The starting design is a 78-residue helical minibinder for an antitoxin Xre/MbcA/ParS-like toxin-binding domain-containing protein from unclassified Roseateles. The target shown may be just one domain of that protein.

Target: MLARMRAKAFRMVMDGTSWLSATELFAELPDKPLNADTMLAGWLEQGRIFALEKNGVPIYPRYAFDAMLEPVPIVREVLEVLRGRAPFQIAAWFESATTYLDGKRPREVLVEEGAAVVIAAQRMVEGPVHG

Starting binder: MSKKEKKELFRRALDNLILKIVILFDHALEQIKDIDEARERLKQYVKENVKDEEMRRYFNKMIDKLAEAYKELMRRRQ

Modelled complex:
């Protein structure tokens, strides 16, 4: 039961958005960054993005980047609220529909409802009033 | 509600519950926190998001079984 549940959660997360290596993320730009891996590592260190690992390689969720492939600013605020959680728990949260967002997934409304997404993360961390 | 519609509601509710379980139970396990607190949060989620009483009973049984599995994992770490 537990192993099947975890495998399904992993598939849901991986299927919910594009998860891209550094090379894949910047492949579409005509002017690829000279030091893509260094730039991504800096953004990870600054808490502006997060990554999963697949076969020893970091992979990044497309929703964390804007149309110019720079980090979406609100993601940093969400990651501050969720600090200390494992990357997969963070990814699962972004994939999980919530009534705080009218039944939408946080990843779906990051730009349009950024402040509400941060509040939804705070509600998840705080839990019931007396926890 | 048709049988097909009820099956689809079950699938959607189950999928989202699986994600909530990962979020809450894995966190409790990793932080050595009370699994029973996470269990009660998951049951509250079911109460608020699942209207069908038969589905609620099924999901609550699943949550209880998983809570015991997580408690066993926690004991092994200690």

The binder's first helix makes most of the contacts. Its Ile18, Leu19, Ile21, Val22 and Ile23 cover a largely nonpolar target surface that includes Met5, Ala9, Met12, Phe88, Ala92 and Trp93. On either side, binder Asp15 and Asp26 form salt bridges with target Lys8 and Arg6. The second helix reaches target Met124, and the third lies against the target's N-terminus. All structures and effects on binding here are computed, and none has been tested by experiment.

Binder Tyr70 rests against target Leu2. Is Y70I a predicted gain, loss or wash?

Result: A large loss. Ile70 still meets Leu2, so the contacts do not explain the drop. The broad aromatic ring may cover this spot better than a branched chain.

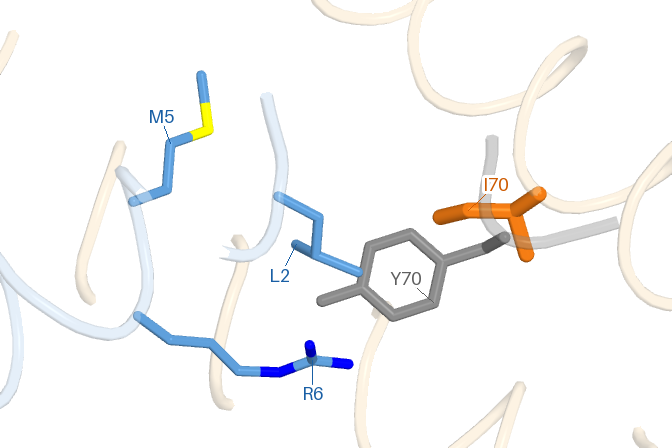
Y70I near target Leu2, Met5 and Arg6, with the old side chain in gray, the new one in orange and target residues in blue. In every panel, a dashed line is a polar contact in that particular model; the discussion ignores those that don't recur across predictions.

Binder Leu19 nestles among target Ala9, Met12, Ala92, Glu95 and Ser96, Asp26 pairs with target Arg6, and Leu66 touches target Met1, Leu2 and Met5. Suppose L19H, D26T and L66V are introduced together. What happens to binding?

Result: It is predicted to weaken greatly, and the mutant cannot be placed reliably. A polar ring in a greasy site, a missing salt bridge and a shorter side chain could each contribute.

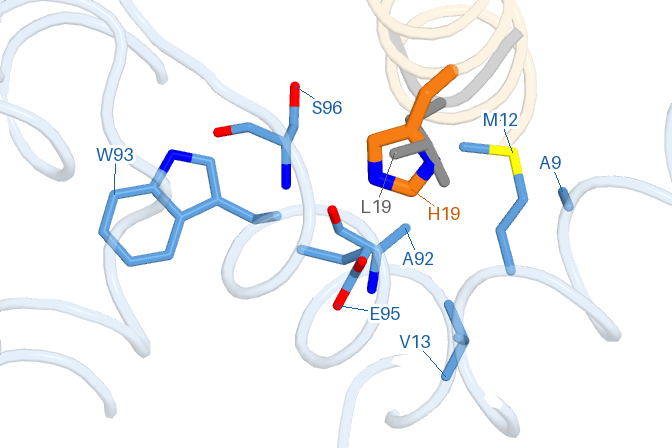
L19H laid onto the earlier design's pose, near target Ala9, Met12, Ala92 and Glu95.

Binder Ile21 touches target Met5. Does I21M make the binder bind better?

Result: Yes, predicted binding goes up, and this mutant becomes the best design so far. Met21 keeps Met5 and also reaches target Arg6, while binder Gln31 gains a hydrogen bond to target Gln89. A longer, flexible nonpolar chain probably fits along both Met5 and the stem of Arg6.

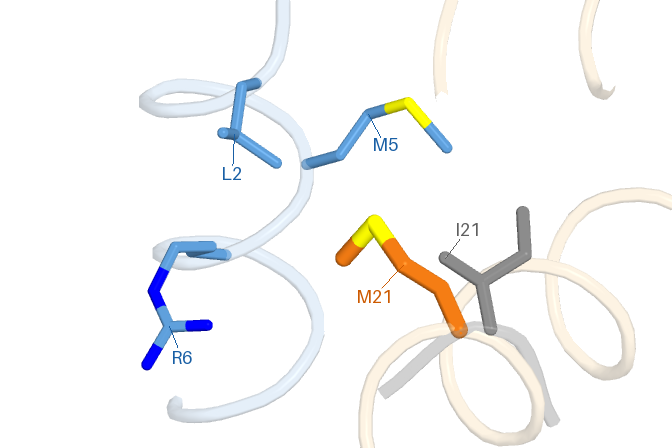
I21M beside target Leu2, Met5 and Arg6.

Binder Met21 now lies along target Met5 and Arg6. Is M21D a gain, a loss or a wash?

Result: A large predicted loss, with no dependable binding arrangement. Although Arg6 offers an opposite charge, aspartate is probably too short and too polar to replace methionine's nonpolar contact.

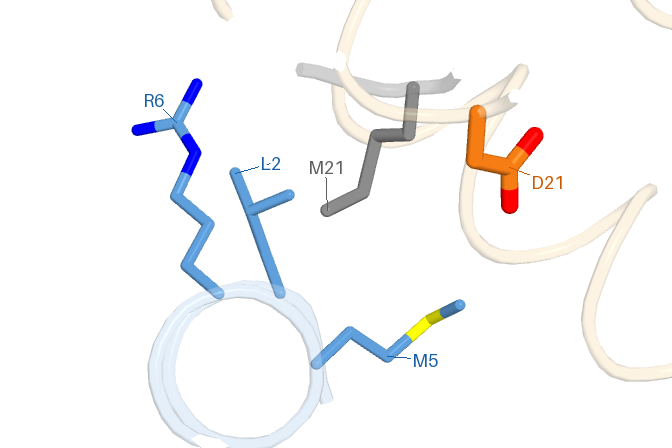
M21D beside target Leu2, Met5 and Arg6.

Besides Met21 at target Met5 and Arg6, the binder has Ile23 against target Ala92, Trp93 and Met124, and Gln31 hydrogen-bonded to target Gln89. What would M21F, I23A and Q31M do together?

Result: Binding would likely weaken sharply. Phe21 touches Leu2 and Met5 but misses Arg6, Ala23 keeps only Trp93 of its nonpolar partners, and Met31 makes no lasting contact. Underfilling the site at position 23 is one plausible cause among the three.

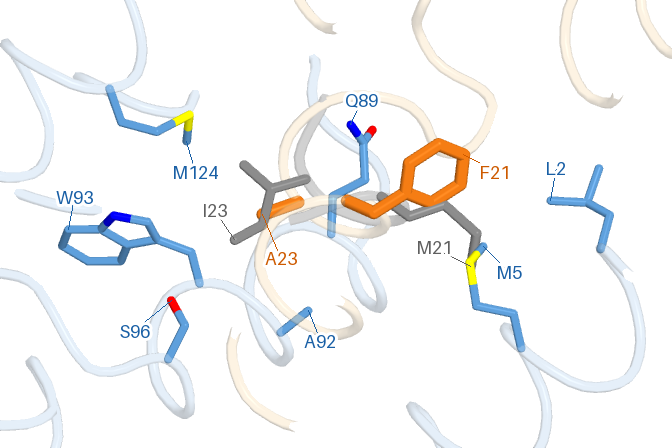
I23A and M21F with target Leu2, Met5, Ala92, Trp93 and Met124.

Binder Asn16 grazes target Ala97, Ile23 sits at target Ala92, Trp93 and Met124, and Leu66 meets target Met1 and Met5. Do N16S, I23F and L66S improve binding?

Result: No, the mutant is predicted to bind worse. Ser16 hydrogen-bonds to target Ser96 and Ala97, and Phe23 leaves Ala92 while reaching target Leu82, Arg85 and Gln89. Ser66 hardly meets either methionine, a loss that may outweigh the added contacts.

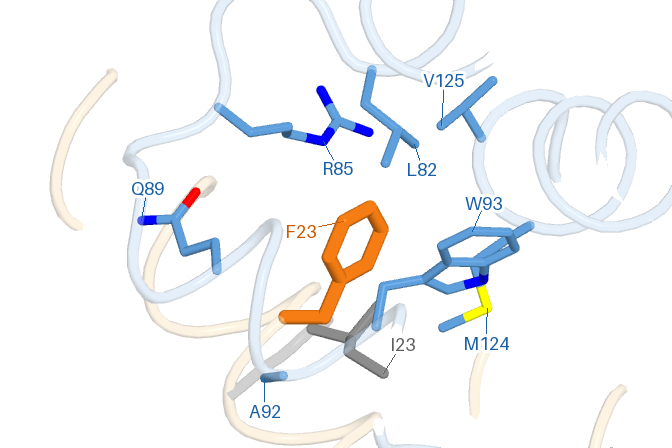
I23F among target Leu82, Arg85, Gln89, Trp93 and Met124.

Binder His27 lies against target Arg85. Does H27A come out as a gain, a loss or a wash?

Result: A large predicted loss. Ala27 only brushes Arg85 and Gln89, and binder Gln31 loses its hydrogen bond to Gln89. The histidine ring likely gives the arginine a flat surface that a methyl group cannot supply.

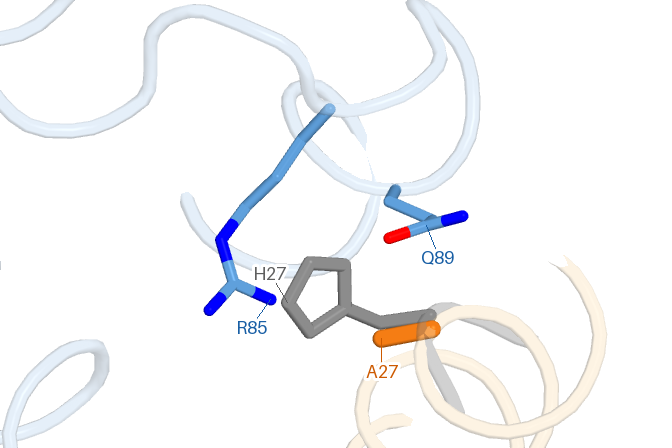
H27A facing target Arg85 and Gln89.

Binder Leu19 touches target Met12, Ala92, Glu95 and Ser96, Glu30 hydrogen-bonds to target Gln89, and Tyr70 meets target Leu2 and, in this design, hydrogen-bonds to Arg6. Suppose L19D, E30D and Y70G are made. How does binding respond?

Result: It is expected to fall steeply, and no convincing complex emerges. Asp19 would bury a negative charge near Glu95, Asp30 has less reach, and Gly70 removes the ring and may loosen its helix. Their effects cannot be separated.

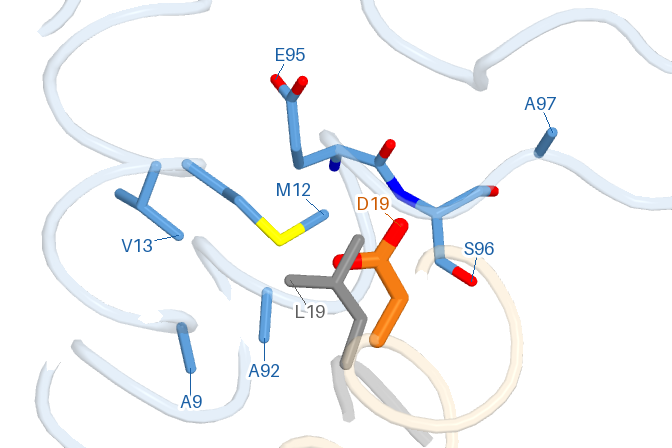
L19D laid onto the earlier design's pose, near target Met12, Ala92, Glu95 and Ser96.

Binder Lys20 hydrogen-bonds to target Ser96. Does K20R strengthen binding?

Result: No, predicted binding stays about the same, and Lys20 is kept. Arg20 makes the same bond, suggesting that either long, positive donor serves. New hydrogen bonds from binder Tyr45 and Asn49 to the target backbone at Ala97 and Thr99 bring no clear benefit.

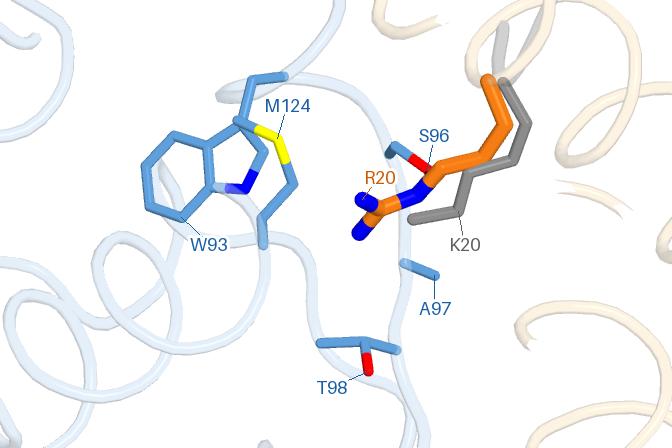
K20R near target Trp93, Ser96 and Ala97.

Binder Met21 contacts target Met5 and Arg6, Arg41 hydrogen-bonds to the backbone of target Met124, and Tyr70 meets target Leu2 and Arg6. Are M21N, R41Y and Y70M together a gain, a loss or a wash?

Result: A large predicted loss, with the binder's placement left uncertain. Asn21 is short and polar like the earlier aspartate, Met70 lacks a ring, and Tyr41 may be unable to copy arginine's backbone bond. Any of these could matter.

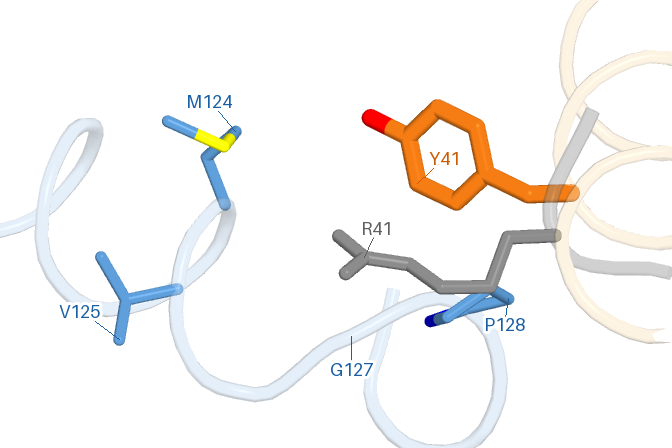
R41Y near target Met124, Gly127 and Pro128.

Binder Ile23 covers target Ala92, Trp93 and Met124, His27 leans on target Arg85, and Gln31 bonds to target Gln89. What happens with I23K, H27L and Q31H?

Result: Binding would probably weaken greatly, and the modeled complex is unreliable. Lys23 would bring a charge into a nonpolar site and Leu27 removes the ring beside Arg85, though neither is tested alone.

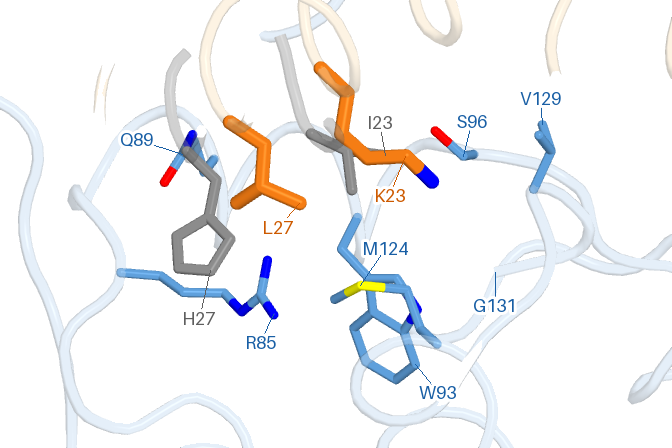
I23K and H27L with target Arg85, Gln89, Trp93 and Met124.

Binder Asp26 pairs with target Arg6, His27 touches target Arg85, and Gln44 touches target Pro128. Do D26P, H27N and Q44A help?

Result: No, predicted binding is far worse. The salt bridge disappears, and all three new residues merely skim the target. Proline may also distort the main binding helix.

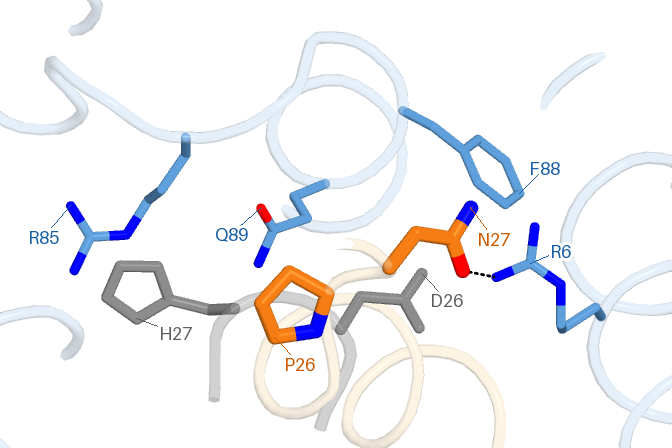
D26P and H27N near target Arg6, Arg85, Phe88 and Gln89.

Binder Ile18 lies on target Met5, Lys8 and Ala9, Leu19 on target Met12, Ala92, Glu95 and Ser96, and Leu73 just grazes target Leu2. Gain, loss or wash for I18M, L19M and L73A?

Result: A large predicted loss. Met18 gives up Ala9, Met19 picks it up but leaves Ser96, and Ala73 stays marginal. The contacts change too little to explain this, though the central positions may need the shape of branched side chains.

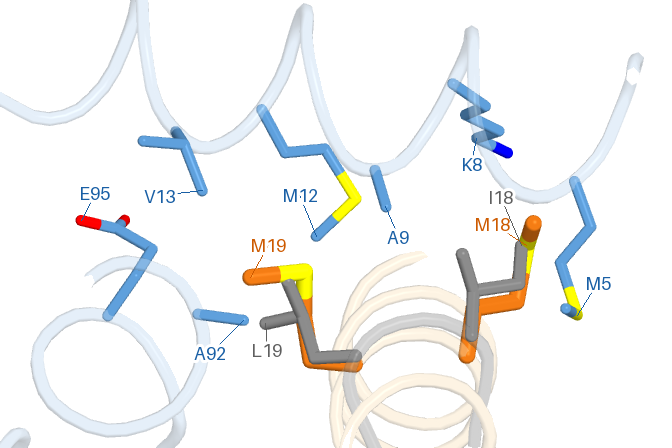
L19M and I18M among target Met5, Lys8, Ala9, Met12, Ala92 and Glu95.

Binder Ile23 fits against target Ala92, Trp93 and Met124. Suppose I23H is the only substitution. What becomes of binding?

Result: It is predicted to drop sharply. His23 hydrogen-bonds to target Arg85 and the backbone of Gln89 and keeps Met124, but leaves Ala92 and Trp93. Polar bonds apparently cannot make up for that nonpolar fit.

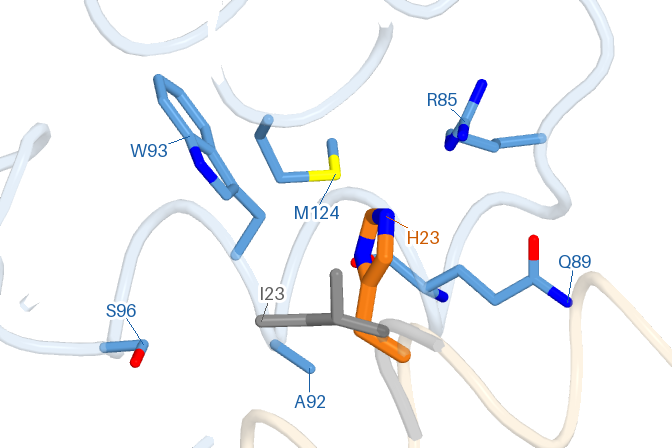
I23H among target Arg85, Gln89, Ala92, Trp93 and Met124.

Binder Ile23 has those same partners, Gln31 bonds to target Gln89, and Leu73 is at the fringe of target Leu2. Do I23V, Q31K and L73E make the binder bind better?

Result: Yes, predicted binding rises, and all three carry forward in the best design so far. Val23 retains Ala92, Trp93 and Met124, Lys31 hydrogen-bonds to the backbone of target Gly84, and Glu73 has no consistent partner. A snug valine and the new bond may both help, but no mutant isolates either.

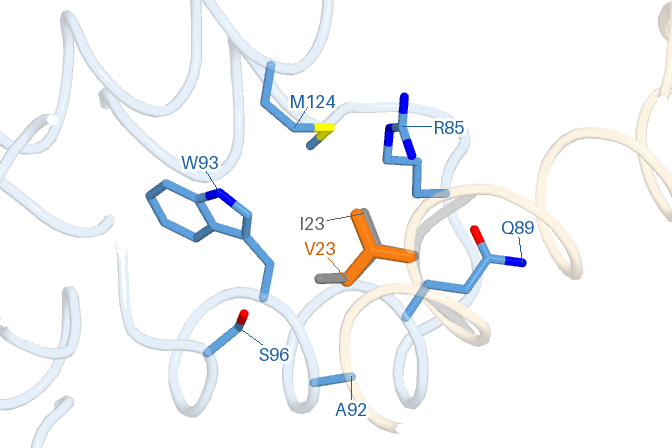
I23V among target Arg85, Ala92, Trp93 and Met124.

Binder Leu66 touches target Met1 and Met5. Is L66I a gain, a loss or a wash?

Result: A predicted wash, so Leu66 stays. Ile66 keeps both methionines and adds target Leu2, while binder Asn16 and Lys20 lose hydrogen bonds to target Ser96. This edge seems to accept either nonpolar residue of this size.

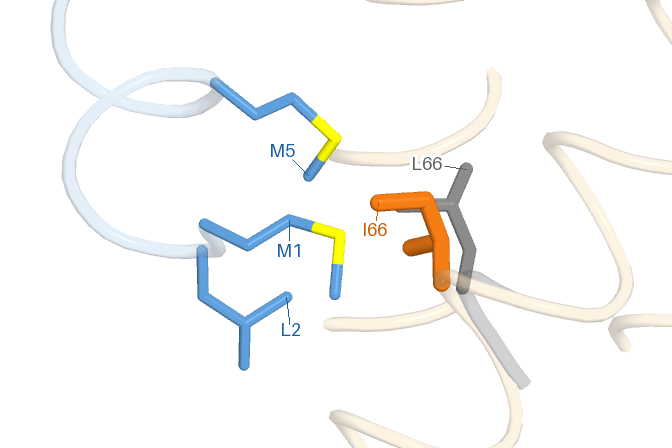
L66I beside target Met1, Leu2 and Met5.

Binder Arg11 sits near the like charge of target Lys8, His27 rests on target Arg85, and Glu48 has no regular partner. What would R11Q, H27N and E48R do?

Result: Binding would likely weaken a great deal. Gln11 removes the like-charge pairing and Arg48 finds no partner. Asn27 scarcely reaches Arg85, and binder Glu30 and Lys31 lose their hydrogen bonds. Given the H27A result, the missing ring is the leading suspect.

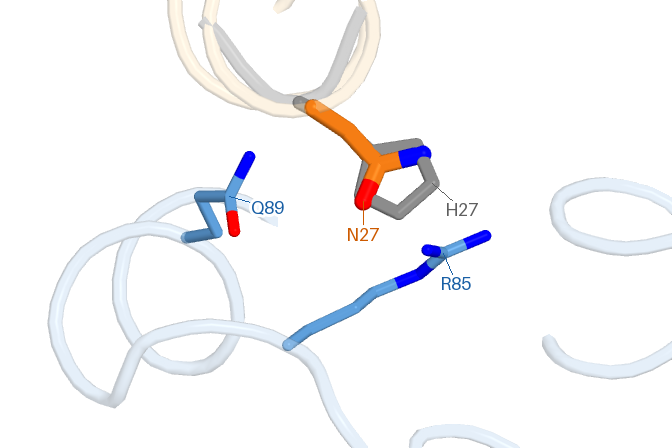
H27N facing target Arg85 and Gln89.

Binder Asp15 forms a salt bridge with target Lys8, Arg41 bonds to the backbone of target Met124, and Ala69 touches target Leu2. Do D15V, R41T and A69W improve binding?

Result: No, it is predicted to be much worse, and the mutant has no trustworthy position on the target. Val15 cannot form the salt bridge, Thr41 is probably too short for the backbone bond, and Trp69 may crowd Leu2.

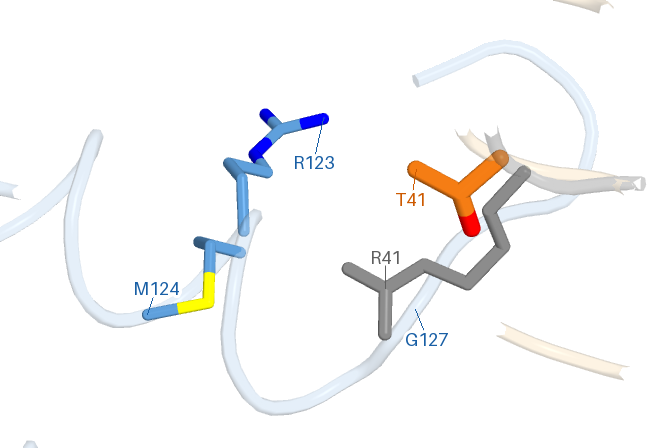
R41T laid onto the earlier design's pose, near target Arg123, Met124 and Gly127.

Binder Met21 lies along target Met5 and Arg6, His27 against target Arg85, and Tyr70 against target Leu2. Are M21K, H27D and Y70A a gain, a loss or a wash?

Result: A large predicted loss. Lys21 and Ala70 only brush Leu2, and Asp27 bonds to target Gln89 instead of pairing with Arg85. Lysine has methionine's length, but its charge probably suits the neighborhood of Arg6 poorly. The lost rings likely cost something too.

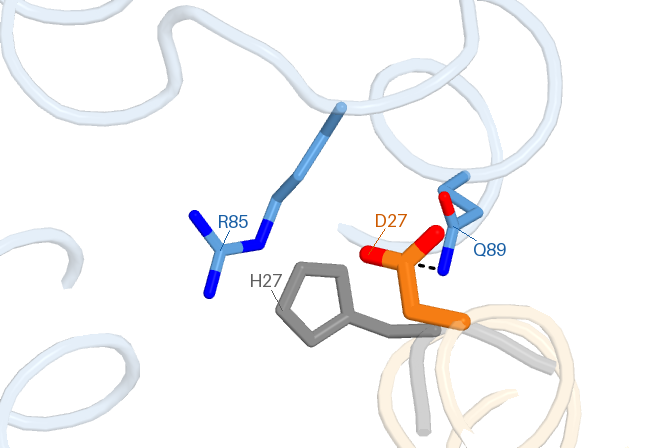
H27D facing target Arg85 and Gln89.

The best design overall carries I21M, I23V, Q31K and L73E. It has a confidently modeled interface and is predicted to bind far better than the start.

Final binder: MSKKEKKELFRRALDNLILKMVVLFDHALEKIKDIDEARERLKQYVKENVKDEEMRRYFNKMIDKLAEAYKEEMRRRQ

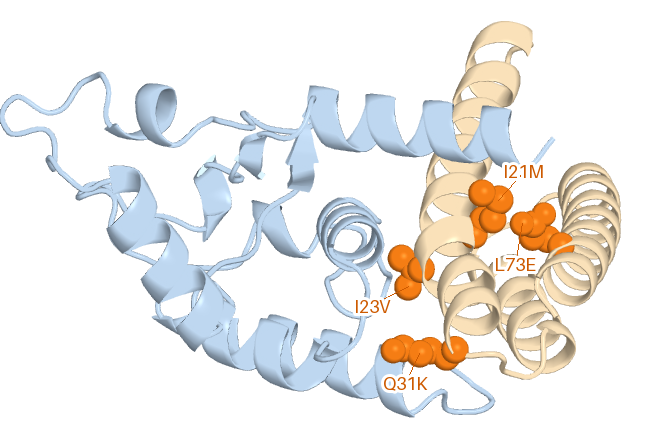
The final complex, with the target in pale blue, the binder in pale orange and side chains that differ from the start as orange spheres.

Against this target, the predictions favor a binder helix with a closely fitted nonpolar face. Ile18 and Leu19 cover the area around target Ala9 and Met12, Met21 spans target Met5 and Arg6, and Val22 meets target Phe88. Position 23 suits valine or isoleucine against target Ala92, Trp93 and Met124. Around this core, the predictions favor the rings of His27 at target Arg85 and Tyr70 at target Leu2, with leucine or isoleucine at 66 and lysine or arginine at 20.

The favored design also keeps the salt bridges of binder Asp15 and Asp26 and the hydrogen bonds of Glu30, Lys31 and Arg41, although these positions are changed only in combinations. The predictions argue against polar or charged residues at 19, 21 and 23, against replacing either ring, and against giving up nonpolar fit for extra hydrogen bonds.